The target was a cupin domain from Panacagrimonas perspica, possibly one part of a larger protein. Its binding site combined a proline-rich loop, the edges of nearby strands and one face of a helix near the C-terminus.

Target sequence: MSTKPFVVGPDQRPSALSVMGAKITPLAPEAAMSDLQVTYQTGEEGVGPPPHSHNWDESFFITKGEVLFTCDGSTSKCNAGTFVHVLGGTVHAFSFGPGGGEILEITGKGSNAIRMFTDISQESARVR

The starting design, a 75-residue minibinder: SLYDKAVNYAPDVTRNMVVLYEVQKLIKDKLKKGEKVDLEEIVDKVFELFKDASDLEELRKLIKDYAESLYEILK

A model of the two together, with the target as the first chain:
């Protein structure tokens, strides 16, 4: 039986994770997705991951506010409407700018992004 | 540079990602408030969160390396 098309409204989303100060909400159950993982992420000013890398590609689209994105020694100010793509293995970081922000993050087939967010959320809770 | 010390994610190194985040948070909080950044204080605070680890000497070195590197970038 093949996976069928579906629609997930905002009140039908999986539970949010608290990840390094951000609220990260999967837009659909991980098992329902075959080629993509998609999360919606929100945070206050200064929130964001430290410099890190992972072996999958990552894209994100700024839906609200601004993001300071750092990669390869350069920092870009990314306003709402900006699309960012990061190749797997690349060290990167970002943080939300003044007033906070919101992003849609998309990772490709075979990514472990939601597992990574889950692991980080669990470890943060363990040490607190 | 900090990029040489960034965490490459794998399930068994999740702690190091959280360590790096906690150091970053403390430095950013101090800088935002205009307060002096005391790197030894930051190292001590983060170390307390993880003192049950089996590799305590390596952990403290890691925290110190992160704190020094992140401060250079963020100051």
């Amino acid at each position: 039986m093949s996976t069928k098309p579906f629609v997930v409204g905002p009140d039908q989303r999986p539970s949010a994770l608290s990840v390094m100060g951000a609220k990260i909400t999967p837009l659909a159950p991980e098992a329902a997705m075959s080629d993509l993982q998609v999360t919606y992420q929100t945070g206050e000013e200064g929130v964001g991951p430290p410099p890190h890398s992972h072996n999958w590609d990552e894209s994100f689209f700024i839906t609200k506010g601004e993001v300071l994105f750092t990669c390869d020694g350069s920092t870009s100010k990314c306003n709402a409407g900006t699309f960012v793509h990061v190749l797997g293995g690349t060290v990167h970081a970002f943080s939300f700018g003044p007033g906070g922000g919101e992003i849609l993050e998309i990772t490709g087939k075979g990514s472990n992004a939601i597992r990574m967010f889950t692991d980080i959320s669990q470890e943060s809770a363990r040490v607190r | 540079s900090l990029y040489d010390k960034a965490v490459n994610y794998a399930p068994d190194v999740t702690r190091n990602m959280v360590v790096l985040y906690e150091v970053q948070k403390l430095i950013k909080d101090k800088l935002k408030k205009g307060e002096k950044v005391d790197l030894e204080e930051i190292v001590d605070k983060v170390f307390e969160l993880f003192k049950d680890a089996s590799d305590l000497e390596e952990l403290r070195k890691l925290i110190k390396d992160y704190a020094e590197s992140l401060y250079e970038i963020l100051k």

All structures and binding effects here were computed rather than measured, and could be mistaken. Each round edited the binder's baseline, meaning the best design up to that point. Residues belong to the binder unless labelled as the target's.

## Round 1: Val13Ser/Thr14Val

Both positions lay in the first helix. Val13 had no steady target contact, while Thr14 rested against target Asp119, Ile120 and Glu123. Predicted binding surpassed that of the starting design, and the variant became the baseline.

Ser13 stayed free of the target and Val14 kept the same partners, while Tyr3 gained contacts with target Thr70 and Cys71. Trading a hydroxyl for a methyl may have suited the nonpolar target Ile120, though neither edit was tested alone.

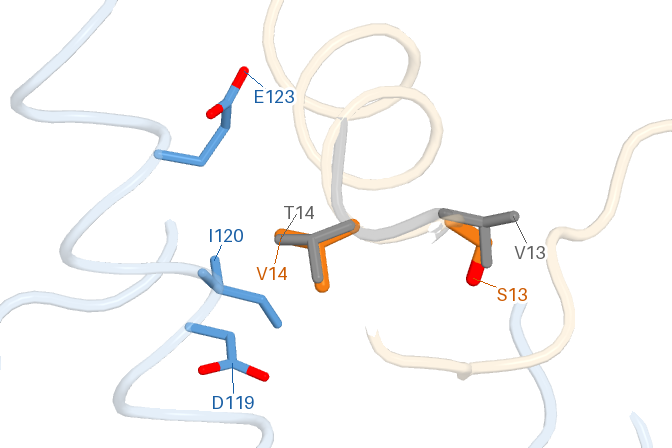
Val13Ser/Thr14Val beside target Asp119, Ile120 and Glu123, with old side chains in gray, new ones in orange and target residues in blue. The close-ups each come from a single predicted structure, whose polar contacts are dashed; the text goes by what most predictions agree on, which may be fewer bonds.

## Round 2: Leu49Lys

Leu49, in the second helix, grazed target Val127 and Arg128. The computed change in binding was an increase, and the edit was carried forward.

Lys49 only brushed target Val127, and Glu22 lost its salt bridge to target Arg128. These contacts did not explain the gain.

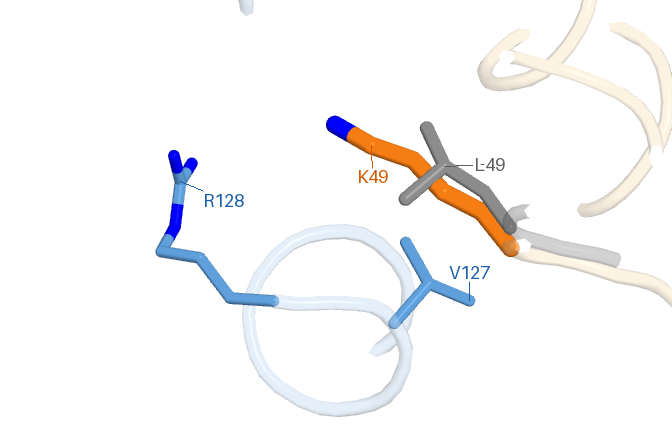
Leu49Lys with target Val127 and Arg128.

## Round 3: Val18Glu/Gln24Arg

In the first helix, Val18 packed against target Ile120 and Glu123. Gln24 lay on target Pro50 and hydrogen-bonded to the backbone of target Gly48. The variant's modelled grip was far looser, so the baseline stood.

No reliable bound arrangement emerged. A carboxylate beside target Glu123 could have been repelled, or arginine could have fitted the loop poorly.

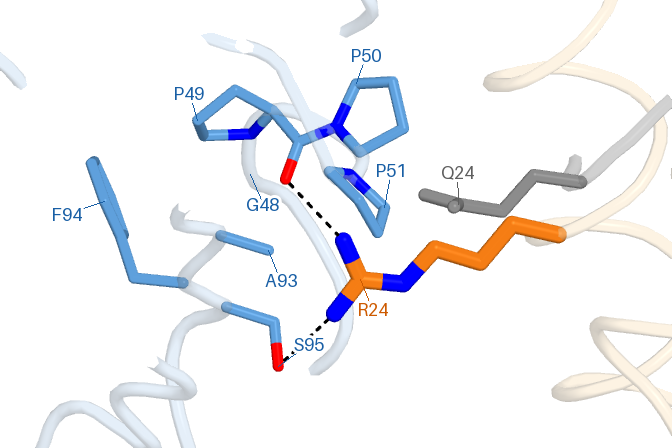
Gln24Arg near target Gly48, Pro49 and Pro50.

## Round 4: Ala6Val/Tyr66Trp

Ala6, in the N-terminal loop, sat against target Pro51 and Val91. Tyr66, in the third helix, also touched that proline. Predicted binding trailed the baseline's by a wide margin, and the pair was dropped.

Val6 retained only target Pro51, and Trp66 had no steady contact. Either enlargement might have disturbed the fit around the rigid proline.

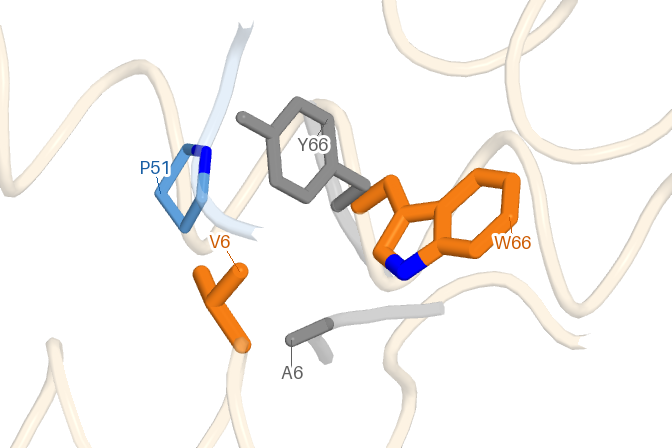
Ala6Val/Tyr66Trp near target Pro51, with the old binder superimposed on the new pose.

## Round 5: Tyr3Phe/Ala6Phe

Tyr3, in the same loop as Ala6, packed on target Thr70, Cys71 and Val91 and hydrogen-bonded to the backbone of the first two. Ala6 touched target Pro51 and Val91. The calculation gave a large decrease in binding, and neither edit was kept.

Phe3, lacking a hydroxyl, lost the hydrogen bonding and lay on target Gly73 and Val91. Phe6 touched only target Pro51. The lost polar anchor and the added bulk were both plausible causes.

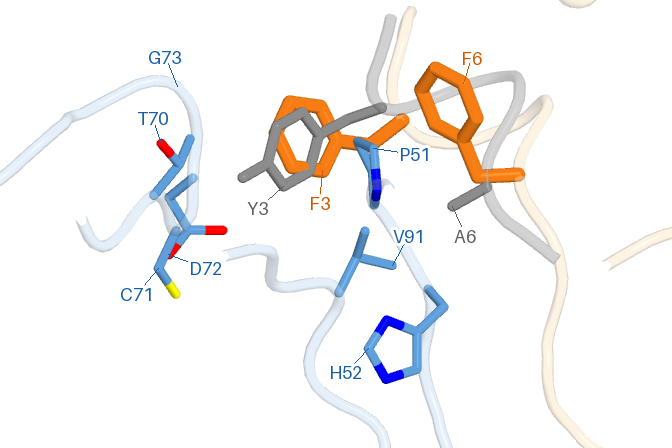
Tyr3Phe/Ala6Phe with target Pro51, Thr70, Cys71, Gly73 and Val91.

## Round 6: Asn8Arg

Asn8, also in the N-terminal loop, hydrogen-bonded to target Ser53. The variant was expected to hold the target much more loosely and was set aside.

Arg8 found no steady partner. Val7 lost its backbone hydrogen bond to target Ser53, and Ala6 left target Pro51 and Val91. The short amide of asparagine probably helped position this stretch of loop.

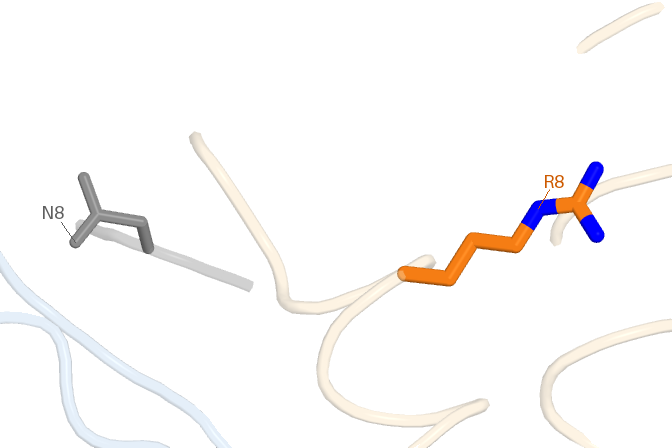
Asn8Arg, with the old binder superimposed on the new pose and no target residue close enough to draw.

## Round 7: Leu2Val

Leu2, near the start of the chain, leaned on target Pro51. Predicted binding resembled that of the baseline, which stayed in place.

Val2 touched the same proline, suggesting that a shorter nonpolar side chain sufficed. Glu22 regained its salt bridge to target Arg128, while Lys49 came near that like charge.

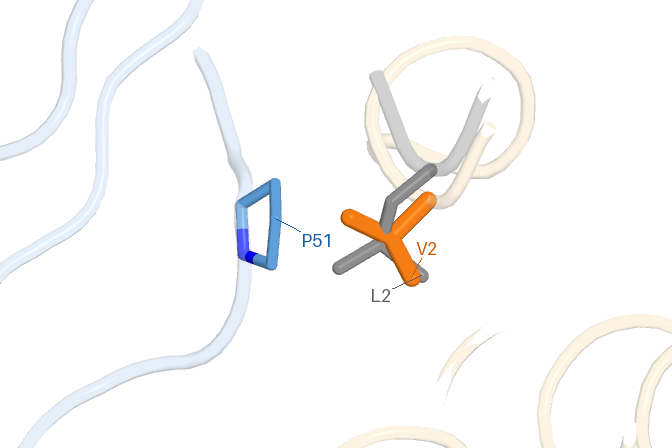
Leu2Val beside target Pro51.

## Round 8: Lys25Glu/Phe47Met

Neither Lys25, in the first helix, nor Phe47, in the second, touched the target steadily. Computed binding increased, and this variant became the baseline.

The new residues also lacked steady contacts. Elsewhere, Tyr3 reached target Pro51, Tyr21 gained a hydrogen bond to the backbone of target Met20, and Leu20 eased off target Pro50. Lys25 had been near target Arg128 in the starting design, so reversing its charge may have helped, but an effect of Met47 on the binder's own packing was also possible.

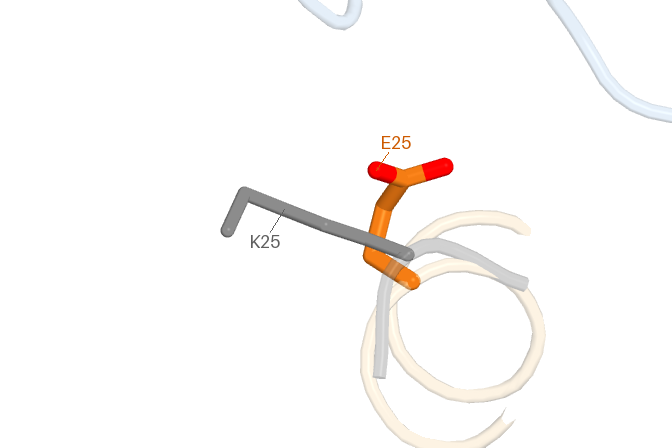
Lys25Glu, with no target residue close enough to draw.

## Round 9: Arg15Ile/Tyr21Phe

In the first helix, Arg15 lay against target Glu123. Tyr21 packed on target Met20 and Pro50 and hydrogen-bonded to the backbone of target Met20 and Gly21. The modelled grip was far looser than before, and the edits were discarded.

Ile15 still touched target Glu123 but offered no complementary charge. Phe21 extended its packing to target Pro49 and Ile120 but could not form tyrosine's hydrogen bonds. Extra nonpolar contact apparently did not make up for the polar losses.

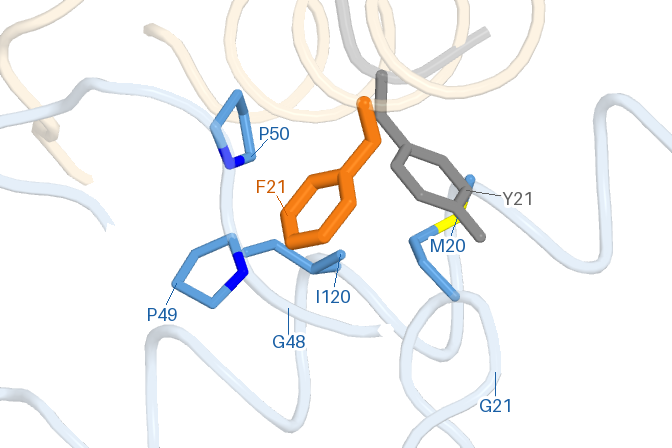
Tyr21Phe among target Met20, Gly21, Pro49, Pro50 and Ile120.

## Round 10: Asn8Gly/Lys49Ala

Asn8 hydrogen-bonded to target Ser53, and Lys49 skimmed target Val127. Predicted binding fell well short of the baseline's, so neither edit went forward.

Gly8 made no steady contact, Ala49 settled on target Val127, and Arg15 left target Glu123. As with arginine at position 8, the missing bond to the serine was a likely cause, though Ala49 could have contributed.

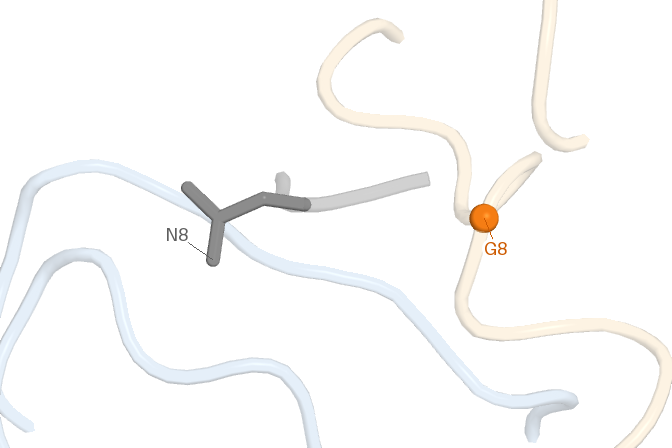
Asn8Gly, with the old binder superimposed on the new pose and no target residue near enough to show.

## Round 11: Tyr21Arg

Tyr21 combined packing on target Met20 and Pro50 with hydrogen bonds to the target backbone. The computed effect was a large decrease in binding, and tyrosine was retained.

Arg21 preserved the packing partners but not the hydrogen bonds, and Arg15 lost target Glu123. Arginine can donate hydrogen bonds, so the position probably needed a donor placed precisely, as on tyrosine's rigid ring.

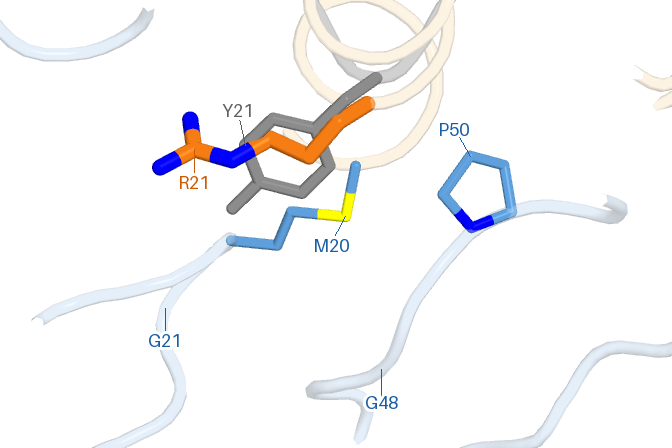
Tyr21Arg with target Met20, Gly21, Gly48 and Pro50.

## Round 12: Ala6Val/Lys49Leu

Ala6 nestled against target Pro51 and Val91, while Lys49 just reached target Val127. The predicted grip was much looser, leaving the baseline unchanged.

Both new residues kept those partners. However, Leu2 left target Pro51, and hydrogen bonds from Tyr3 to target Thr70 and from Tyr21 to target Met20 disappeared. The branched valine may have shifted the surrounding loop.

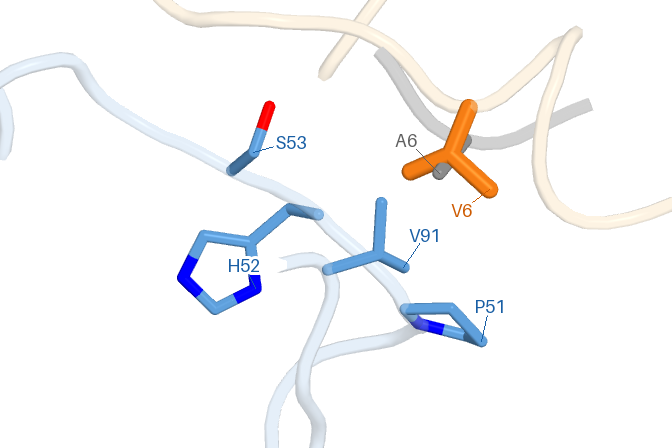
Ala6Val beside target Pro51, His52, Ser53 and Val91.

## Round 13: Tyr3Leu/Ala6Trp

Tyr3 packed on target Pro51, Thr70 and Val91 and hydrogen-bonded to the threonine's backbone. Ala6 shared the proline and valine. Modelled binding trailed that of the baseline, and the pair was not adopted.

Leu3 had no steady contact, while Trp6 kept alanine's partners. Losing the tyrosine anchor could explain the decline. The drop was milder than with valine or phenylalanine at position 6, so size alone did not account for these results.

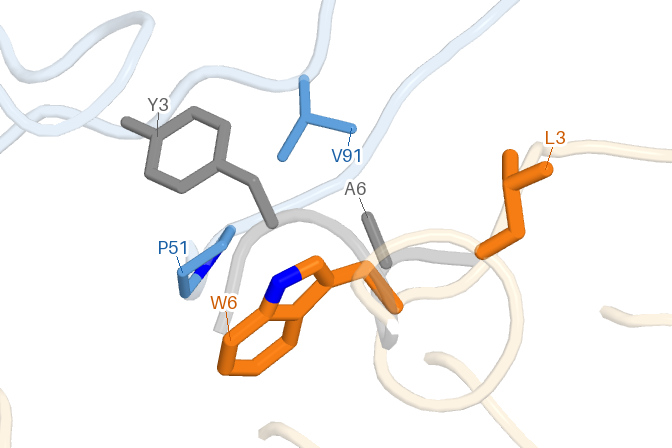
Tyr3Leu/Ala6Trp near target Pro51 and Val91, with the old binder superimposed on the new pose.

## Round 14: Met17Phe

Met17, in the first helix, packed against target His52 and Ile120. Predicted binding decreased sharply, and methionine stayed.

Phe17 additionally reached target Met20 and Pro50, but hydrogen bonds from Tyr3 to target Thr70 and from Tyr21 to target Gly21 were lost. A rigid ring probably displaced its neighbours where flexible methionine had fitted.

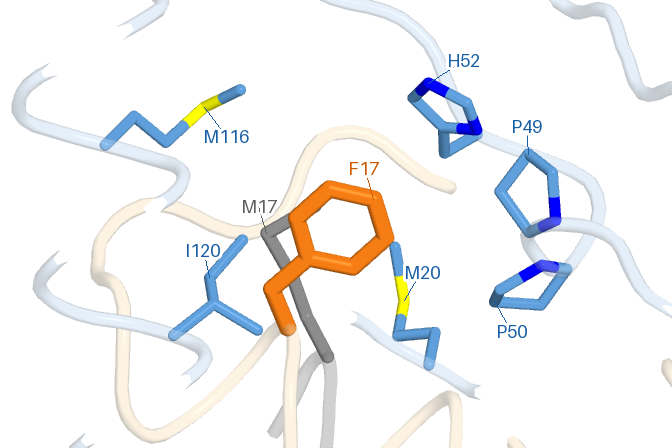
Met17Phe among target Met20, Pro50, His52 and Ile120.

## Round 15: Lys49Leu/Lys75Arg

Lys49 lightly touched target Val127, and the C-terminal Lys75 had no steady contact. The expected grip was about as tight as before, so the baseline was kept.

The replacements made the same contacts, although Tyr21 lost its hydrogen bond to target Gly21. This pointed to Ala6Val as the likelier cause of the loss in round 12. It also suggested that lysine's advantage in round 2 depended on the surrounding sequence.

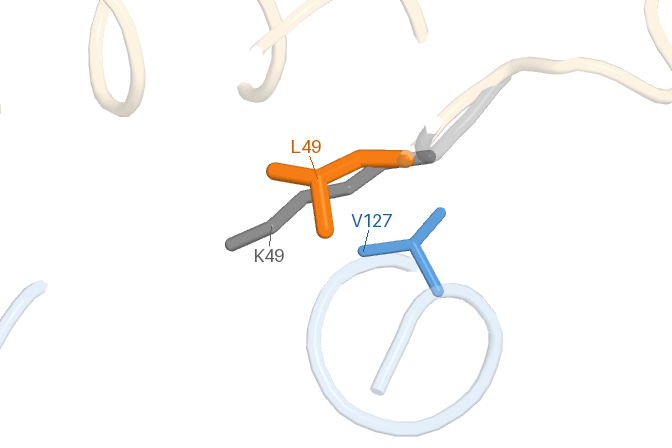
Lys49Leu beside target Val127.

## Round 16: Ala6Glu/Tyr21Leu

Ala6 lay on target Pro51 and Val91, while Tyr21 packed on target Met20 and Pro50 and bonded to the nearby target backbone. Computed binding lagged far behind the baseline's, and both edits were dropped.

Glu6 had no steady contact, and Leu21 kept the packing without the hydrogen bonds. Tyr3, Asn8 and Tyr9 also lost hydrogen bonds to the target. A charge facing a nonpolar patch and the missing hydroxyl could each have been responsible.

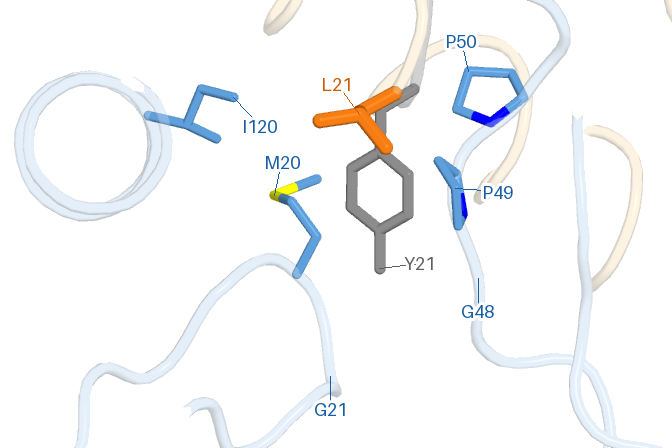
Tyr21Leu with target Met20, Gly21, Pro49 and Pro50.

## Round 17: Leu20Met

Leu20, in the first helix, made only glancing contact with target Pro50. The prediction was a large decrease in binding, and the edit was not kept.

Met20 of the binder packed more fully on that proline, while Arg15 lost target Glu123. These small changes did not explain so large a drop.

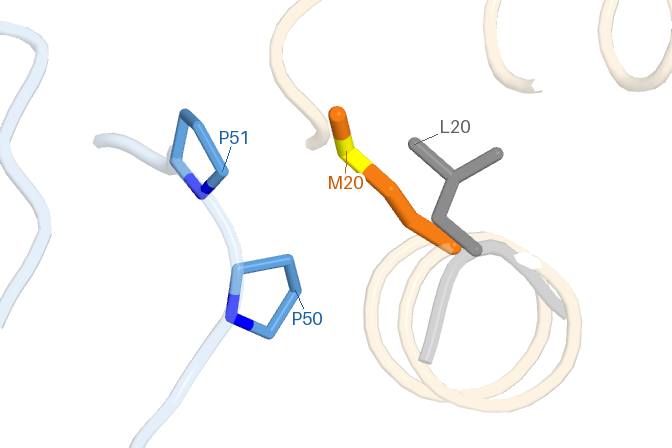
Leu20Met beside target Pro50 and Pro51.

## The resulting design

The best design came from round 8 and carried Val13Ser/Thr14Val/Lys25Glu/Phe47Met/Leu49Lys. It was predicted to bind far better than the starting design, with a confidently modelled interface.

Final sequence: SLYDKAVNYAPDSVRNMVVLYEVQELIKDKLKKGEKVDLEEIVDKVMEKFKDASDLEELRKLIKDYAESLYEILK

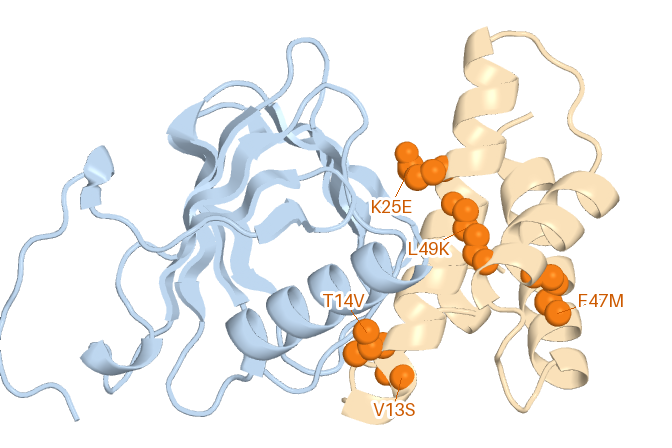
The whole final complex, with the target in pale blue, the binder in pale orange and side chains that differ from the start as orange spheres.

## What the predictions favored

In the binder's N-terminal loop, the predictions favored a short hydrogen-bonding amide, Asn8, at target Ser53. They also favored Tyr3 against target Thr70 and the small Ala6 against target Pro51 and Val91, although those positions were only changed in paired edits. Position 2 accepted leucine or valine. Val7 and Tyr9, never edited, paired their backbones with target Ser53, and Tyr9 also engaged target Trp56, Met116 and Asp119.

In the first helix, they favored Tyr21, with its ring on target Met20 and Pro50 and its hydroxyl available to the target backbone. Flexible Met17 suited target His52 and Ile120, and leucine was preferred to methionine at position 20. The small nonpolar Val14 and Val18 covered target Ile120, with Arg15 beside target Glu123. Gln24 and Lys28 bonded to the backbone of target Gly48 and Gly46, while Phe50 in the second helix rested on target Val127. The individual value of these last six residues was not isolated.

The predicted gains came from a same-sized swap at the interface and edits at or beyond its rim. The changes to avoid, by these predictions, were removing the polar anchors, adding bulk at positions 6 and 17, and placing charges against the nonpolar patches, even when a new side chain touched more of the target.